Q: The target is the protein component of ribonuclease P from Gammaproteobacteria.

Target sequence: MNRESRQKDDAKDGDGKPSRSFPRARRLLRTRDYARVFKNPRRSSDRYFTVLARTRTSFLPDGPNAPRLGLAIAKKQLRRAVDRNRVKRLVREYFRSEVLPIDHSPQDYVVMARSAVREASNTQLRTSLAEHFERLRRRSPSDTQGPVA

Starting nanobody, numbered sequentially: QVQLQESGGGLVQPGGSLRLSCAASGFTSDILMMGWFRQAPGKEREFVAASTLIFGITNYADSVKGRFTISTDNAKNTVYLQMNSLNSGDTAVYYCAAMTLFSSSPSTKNPYDYWGQGTQVTVSS

The two are predicted to dock like this:
Amino acid sequence: MNRESRQKDDAKDGDGKPSRSFPRARRLLRTRDYARVFKNPRRSSDRYFTVLARTRTSFLPDGPNAPRLGLAIAKKQLRRAVDRNRVKRLVREYFRSEVLPIDHSPQDYVVMARSAVREASNTQLRTSLAEHFERLRRRSPSDTQGPVA
Amino acid sequence: QVQLQESGGGLVQPGGSLRLSCAASGFTSDILMMGWFRQAPGKEREFVAASTLIFGITNYADSVKGRFTISTDNAKNTVYLQMNSLNSGDTAVYYCAAMTLFSSSPSTKNPYDYWGQGTQVTVSS
């Protein structure tokens, strides 16, 4: 699915300008970046989303310890472009505003949406994403030593 | 619920080829990935290859790159593993596995929820 690589969509928002609050370095841009996450991810899912996460082991350690986001939204789940674009915008906005400020780990995330998102309010979707990213966030050893998932 | 059925294993000479098939049945609409693992006697089960059913994203273990090719038939929820240039190190039980969108175990070491019974591949010296 060449059109589903998301790289062209990620390069331009609906207004035709690159998002300045979601820089290219925070995006999964290459198929092999997606493939690495799919190989052996940690997974959190509910009726709306499946979120995969995988920690990078980098040979080029110049990059910050910061997460990256990829979107993999299948047309089979959301056939209308308006539905896919709504979900893409919501997830990107959530990641920028709620994940990047507090998650400093070198984790790559891939977010997939299920058809039930069509019927959900933005509040329900944001609540779902919040739970997924909290479950998947890597914490420092000095954080809580609560239950291990 | 997903059931996986492998086929195509057997005995082959070094340098030969085999093609494995795995058909998924049951609640197949939630399948994200299908793939293959293998286990030789006395060794841990190891990853061989996997593909997403929809996105065309594939992964291969380094030991099989260039020799094995994974492909999918989404209409039949079937994954294939074409194995070429086989050697004695490829002798193992090969297991089909599927990762679904749902998981009851959100933090697992191996995210594949469903497994087949395995099919033996033997490369005779």

A: All structures and binding changes here are computed from modelled interfaces, and none is measured.

Q: What does M33T/P111V do to the nanobody?

A: The mutant ranks far lower and has no reliable pose. In the parent sequence, M33 in CDR1 rests against target F38, while P111 in CDR3 touches target P41 and makes a backbone hydrogen bond to target R43. Threonine may be too short to reach F38, but either edit could be responsible.

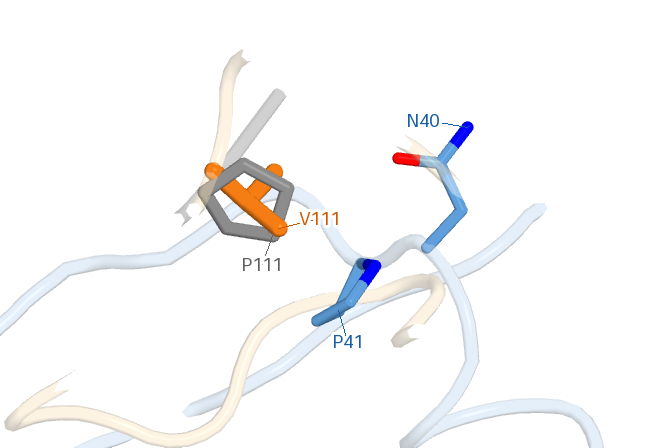
P111V is overlaid on the parent's pose near target N40 and P41, with the old side chain gray, the new one orange and target residues blue. These views use one predicted model apiece and draw its polar contacts as dashes; the text follows the consensus of the predictions, so the two can differ.

Q: And L101Q/P111Q, both in CDR3?

A: Predicted binding is much weaker, again without a dependable pose. Binder L101 normally lies against target M112 and R114, with its backbone bonded to target T50. Polar glutamines may be poor substitutes for the two nonpolar contacts.

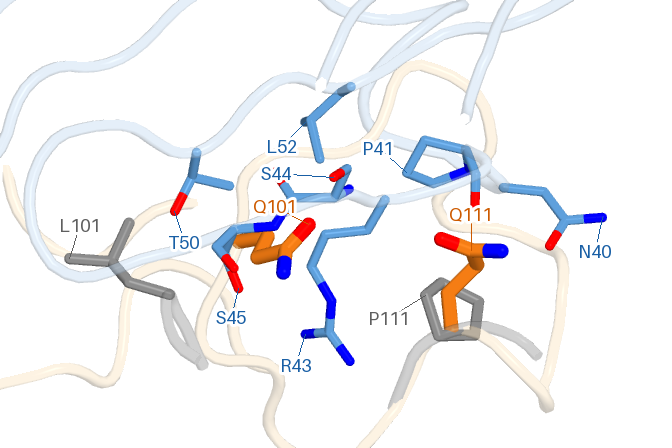
L101Q/P111Q is overlaid on the parent's pose near target P41, R43, T50 and L52.

Q: How does I54W/P111V fare?

A: It ranks higher and becomes the parent sequence. In CDR2, isoleucine touches target A74 and K76, whereas tryptophan keeps only K76, whose long side chain can lie along an aromatic ring. Binder V111 preserves proline's contacts with target P41 and R43. Binder F55 also gains target I73, although binder L101 loses target R114. Neither edit can take sole credit, but valine's presence here points to M33T as the likelier problem earlier.

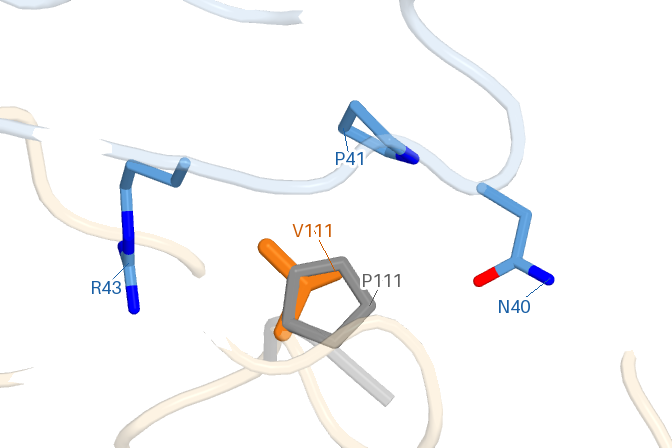
P111V is shown with target N40, P41 and R43.

Q: What about L32I/N59Q?

A: Computed binding goes down sharply, and the nanobody docks differently. Binder L32 in CDR1 bridges target F38 and M112, but isoleucine reaches only F38. Binder N59 in CDR2 bonds to the backbone of target A35 and touches target K39, while the longer glutamine ends up at target R30 and T31. This helical patch may need precise side-chain length and branching.

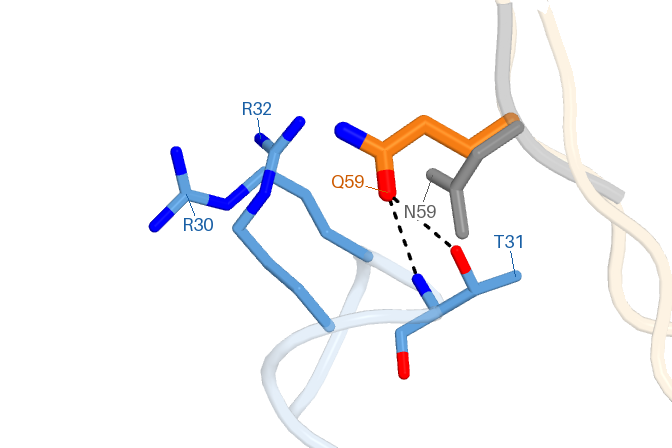
N59Q is shown by target R30, T31 and R32, with the old binder overlaid on the new pose.

Q: Next is L101R/F102Y.

A: This pair is predicted to be very damaging, and no convincing pose emerges. In the parent sequence, L101 nestles against target T50 and M112, and F102 against target S45 and D46. Arginine brings a positive charge to a snug site on an already basic target, a plausible cause, though the edits are not separated.

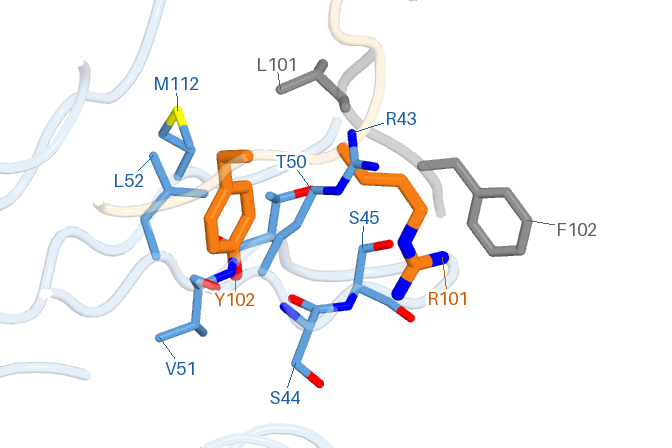
L101R/F102Y is overlaid on the parent's pose near target S45, T50, L52 and M112.

Q: What happens with F102N/T108S?

A: It ranks lower. Asparagine only grazes the target where phenylalanine covers S45 and D46, and the backbone bonds from binder S103 to target S45 and binder V111 to target R43 disappear. Binder residue 108 has no lasting contact in either form, so the missing ring probably loosens CDR3.

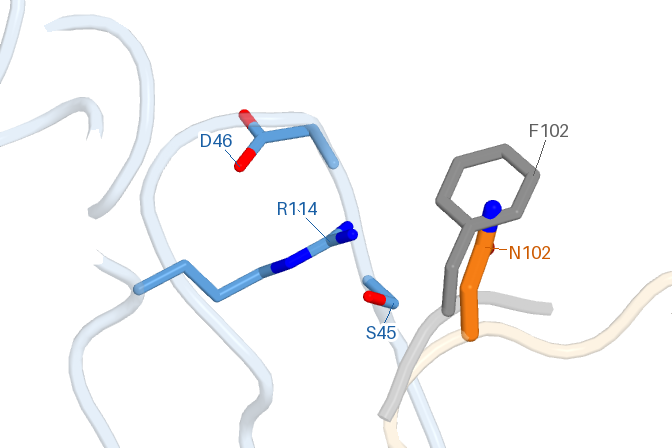
F102N is shown with target S45, D46 and R114.

Q: And M33Q/T100L?

A: Predicted binding is stronger, so both edits are carried forward. Binder Q33 replaces methionine's packing against target F38 with a hydrogen bond to that residue's backbone, combining similar reach with a polar tip. Binder L100 in CDR3 keeps threonine's backbone bond to target R43. Meanwhile, binder D30 trades its salt bridge with target R114 for one with K76 and adds a hydrogen bond to target Q77. These new bonds may explain the gain, which belongs to the pair.

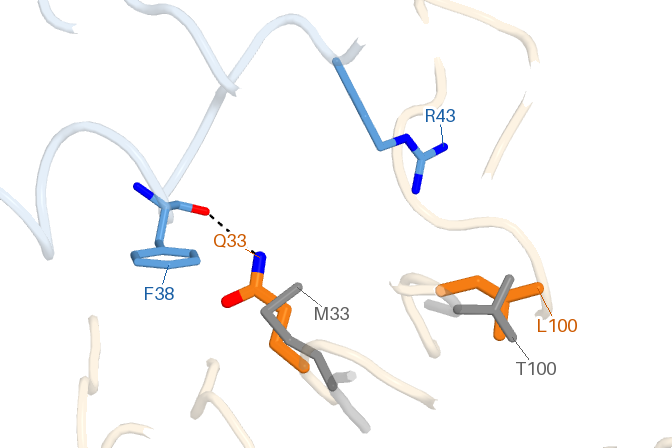
M33Q/T100L is shown with target F38 and R43.

Q: Does P106V/K109L change anything?

A: It ranks about the same, and the parent sequence stays. In CDR3, V106 picks up contacts with target S44 and R135 that proline lacks, while L109 gives up lysine's faint touch on the target's tail. Both positions seem peripheral.

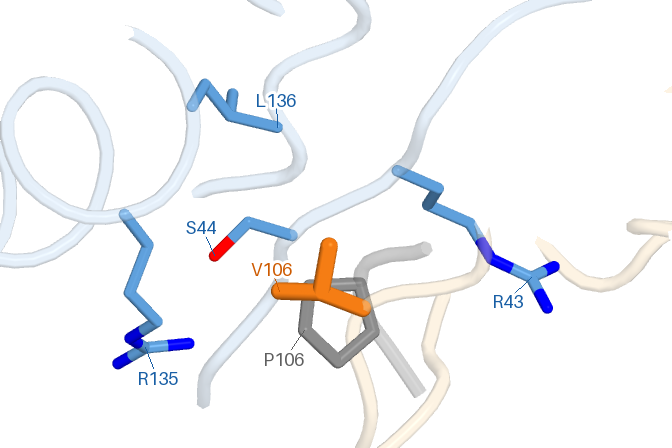
P106V is shown with target R43, S44, R135 and L136.

Q: What about G56T/S105T?

A: The pair is predicted to be tolerated, with no real gain, and is not kept. Binder G56 in CDR2 makes no persistent contact, and S105 in CDR3 only brushes target R43. Neither threonine engages the target.

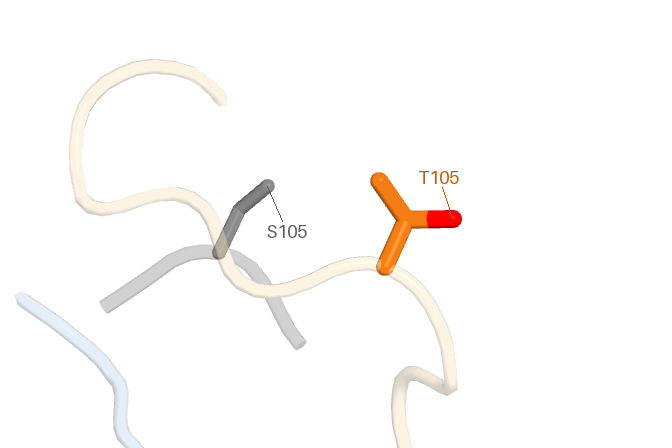
S105T is shown with the old binder overlaid on the new pose and no target residue close enough to draw.

Q: How about T52I/S104G?

A: Computed binding drops steeply, with no trustworthy pose. Binder T52 in CDR2 sits against target F38, where a larger side chain may crowd its neighbours. Binder S104 has no regular contact, but glycine could make CDR3 floppier.

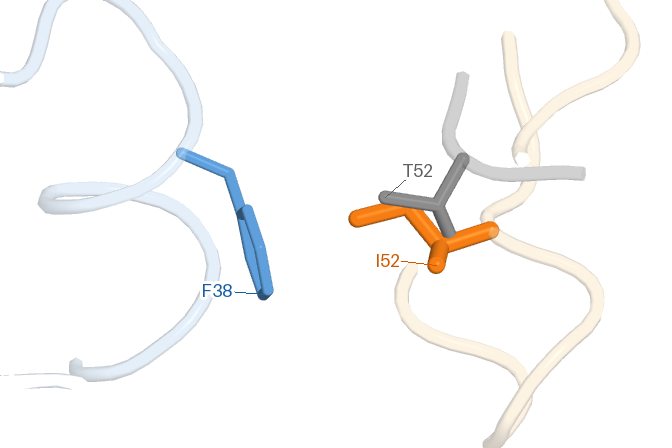
T52I is shown with target F38.

Q: And T52M/F55Y?

A: These edits are expected to hurt. Binder M52 still touches target F38, but binder L32 no longer does, which fits the crowding idea. In CDR2, F55 covers target A72, I73, A74 and M112, while tyrosine keeps only the two alanines. Its hydroxyl may be unwelcome on this nonpolar surface.

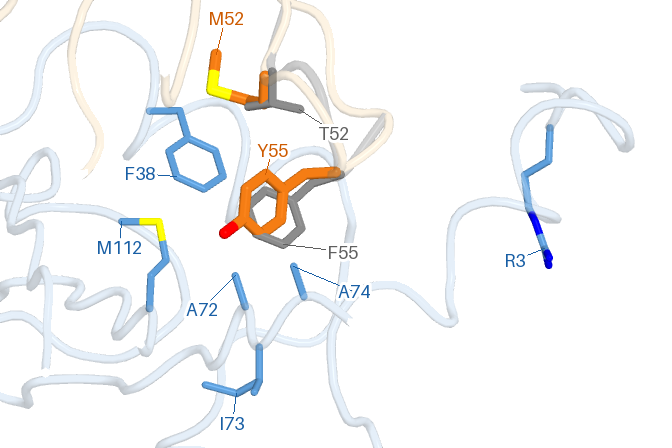
T52M/F55Y is shown with target F38, A72, I73, A74 and M112.

Q: What does D30S/N59G do?

A: The mutant ranks far lower and lacks a credible pose. Serine cannot reproduce binder D30's salt bridge to target K76, and glycine has no side chain to replace binder N59 at target A35 and K39. Two polar anchors go at once, so their shares are unclear.

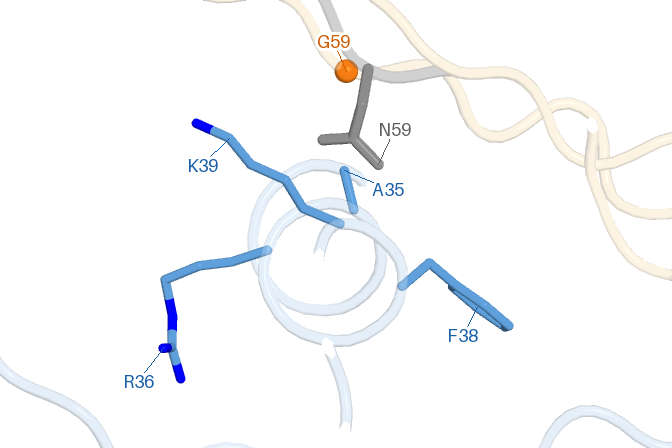
N59G is shown with target A35, R36, F38 and K39.

Q: Next comes F102Y/P106K.

A: It is predicted to be advantageous and becomes the parent sequence. Binder Y102 keeps phenylalanine's contacts with target S45, D46 and R114, polar surroundings that could suit a hydroxyl. Binder K106 merely skims target R135. The clearest change is at binder T108, which now pairs backbone to backbone with target R43 and leans on R43 and L136. CDR3 apparently seats better, through either edit or both. Tyrosine's fit also makes L101R the likelier cause of that earlier drop.

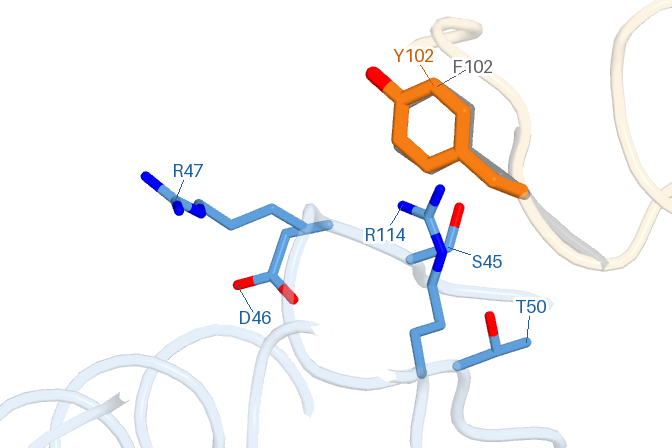
F102Y is shown with target S45, D46, R47, T50 and R114.

Q: What about S103I/K106L?

A: Predicted binding is far weaker, and the pose shifts. Binder S103 hydrogen-bonds to target R43 and, through its backbone, to target S45, whereas bulky isoleucine makes only glancing contact with them. Binder L106 settles against target R135, but binder T108 loses its pairing with R43 and its contact with L136. A small polar residue at 103 probably helps keep the loop aligned.

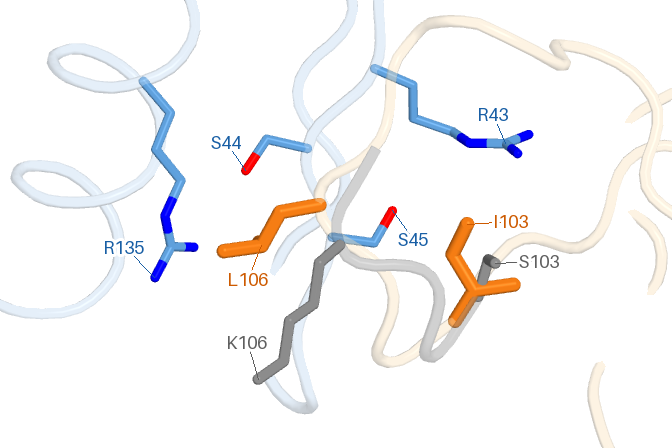
S103I/K106L is shown with target R43, S44, S45 and R135.

Q: And L32V/N59Y?

A: Computed binding goes down. The shorter binder V32 keeps target M112 but loses F38. Binder Y59 spreads over target A35, F38 and K39, bonding to the backbone of F38 instead of A35. Binder D30 loses its bonds to target K76 and Q77, and binder Y60 its backbone bond to target K39. The new contacts apparently do not make up for these losses.

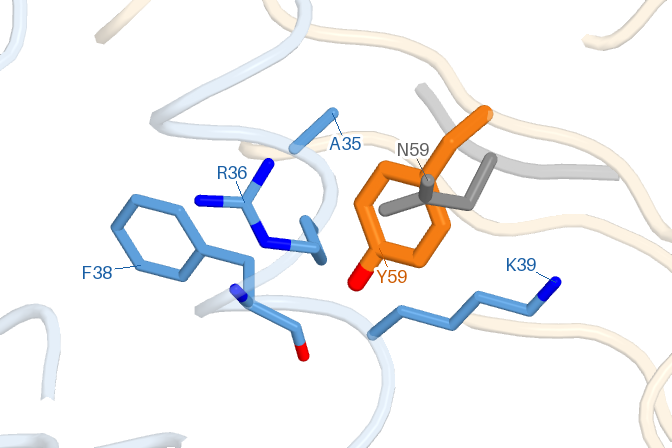
N59Y is shown with target A35, R36, F38 and K39.

Q: How does I57K/Y102G do?

A: It is expected to hurt badly, and no reliable pose is found. Lysine puts a charge where binder I57 in CDR2 meets the nonpolar target A35 and F38. Glycine removes the ring lying on target S45, D46 and R114. Either change could be enough.

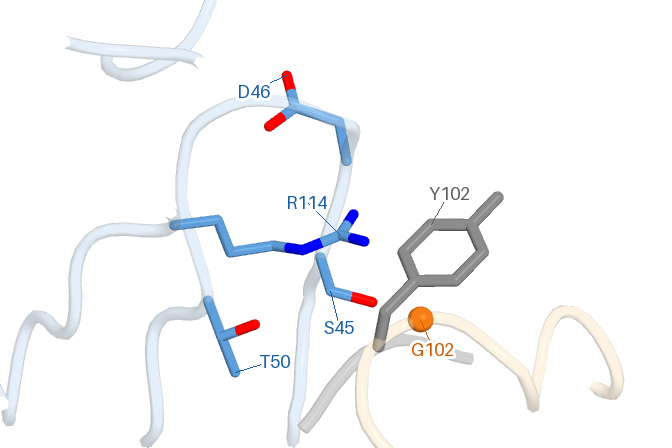
Y102G is overlaid on the parent's pose near target S45, D46, T50 and R114.

Q: What about G56D/T108M?

A: The ranking is essentially unchanged, so the parent sequence stays. Binder residue 56 remains out of steady contact. Binder M108 loses target R42 but keeps R135, L136 and the backbone pairing with R43, suggesting that the main chain matters most here.

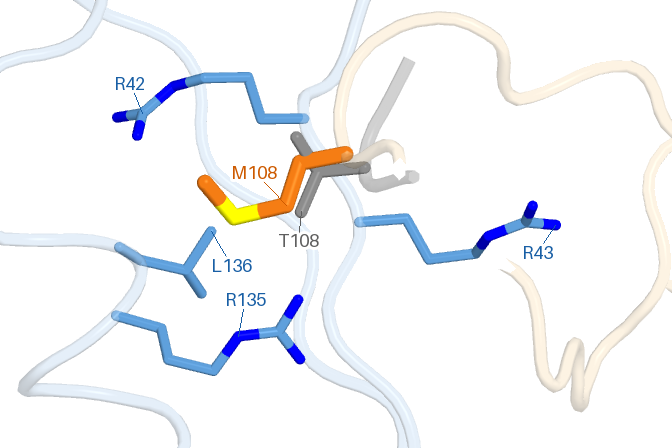
T108M is shown with target R42, R43, R135 and L136.

Q: And Q33T/K106T?

A: It ranks lower. Binder T33 loses glutamine's hydrogen bond to the backbone of target F38, while residue 106 swaps a marginal contact with target R135 for one with R139. Threonine's short reach at 33 is the likelier cause, consistent with the M33T mutant.

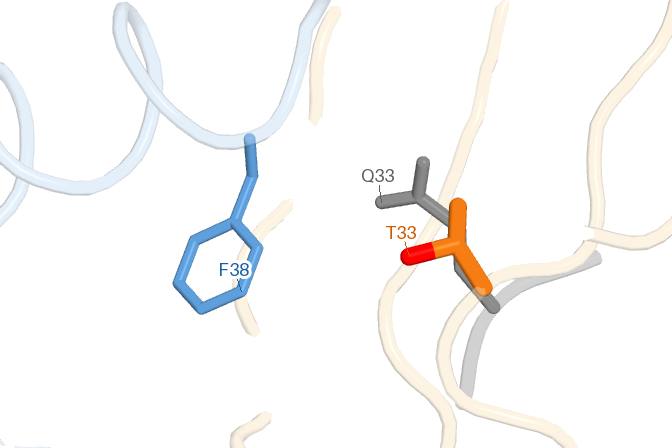
Q33T is shown with target F38.

Q: Which design is best overall?

A: The one carrying M33Q/I54W/T100L/F102Y/P106K/P111V, which ranks far higher than the start and has a confidently predicted interface.

Its sequence is: QVQLQESGGGLVQPGGSLRLSCAASGFTSDILQMGWFRQAPGKEREFVAASTLWFGITNYADSVKGRFTISTDNAKNTVYLQMNSLNSGDTAVYYCAAMLLYSSSKSTKNVYDYWGQGTQVTVSS

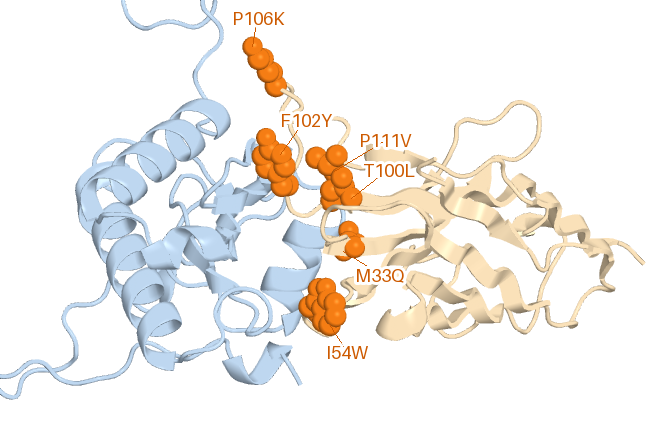
The final complex shows the target in pale blue, the binder in pale orange and the side chains that differ from the start as orange spheres.

Q: What does this target want from a binder?

A: The predictions favor a close fit around target F38 and its helix, with binder L32, I57 and a small T52 packing there, and Q33 and N59 bonding to the target backbone. Next to this, they favor binder F55 on the nonpolar A72, A74 and M112 patch, with acidic D30 and aromatic W54 meeting target K76.

They also favor CDR3 running along target R43 and S45, held by backbone bonds from binder residues 100, 103, 108 and 111 and a salt bridge from binder D113 to R43. That arrangement suits leucine at 101, an aromatic ring at 102, serine at 103 and a compact nonpolar residue at 111. Binder positions 56, 105, 106 and 109 appear more permissive.

Because every edit comes in a pair, the warnings are inferences. The predictions argue against shortening 33, enlarging 52 or 103, replacing L32 or N59, putting polar or charged side chains at 57 or 101, and removing the ring at 102.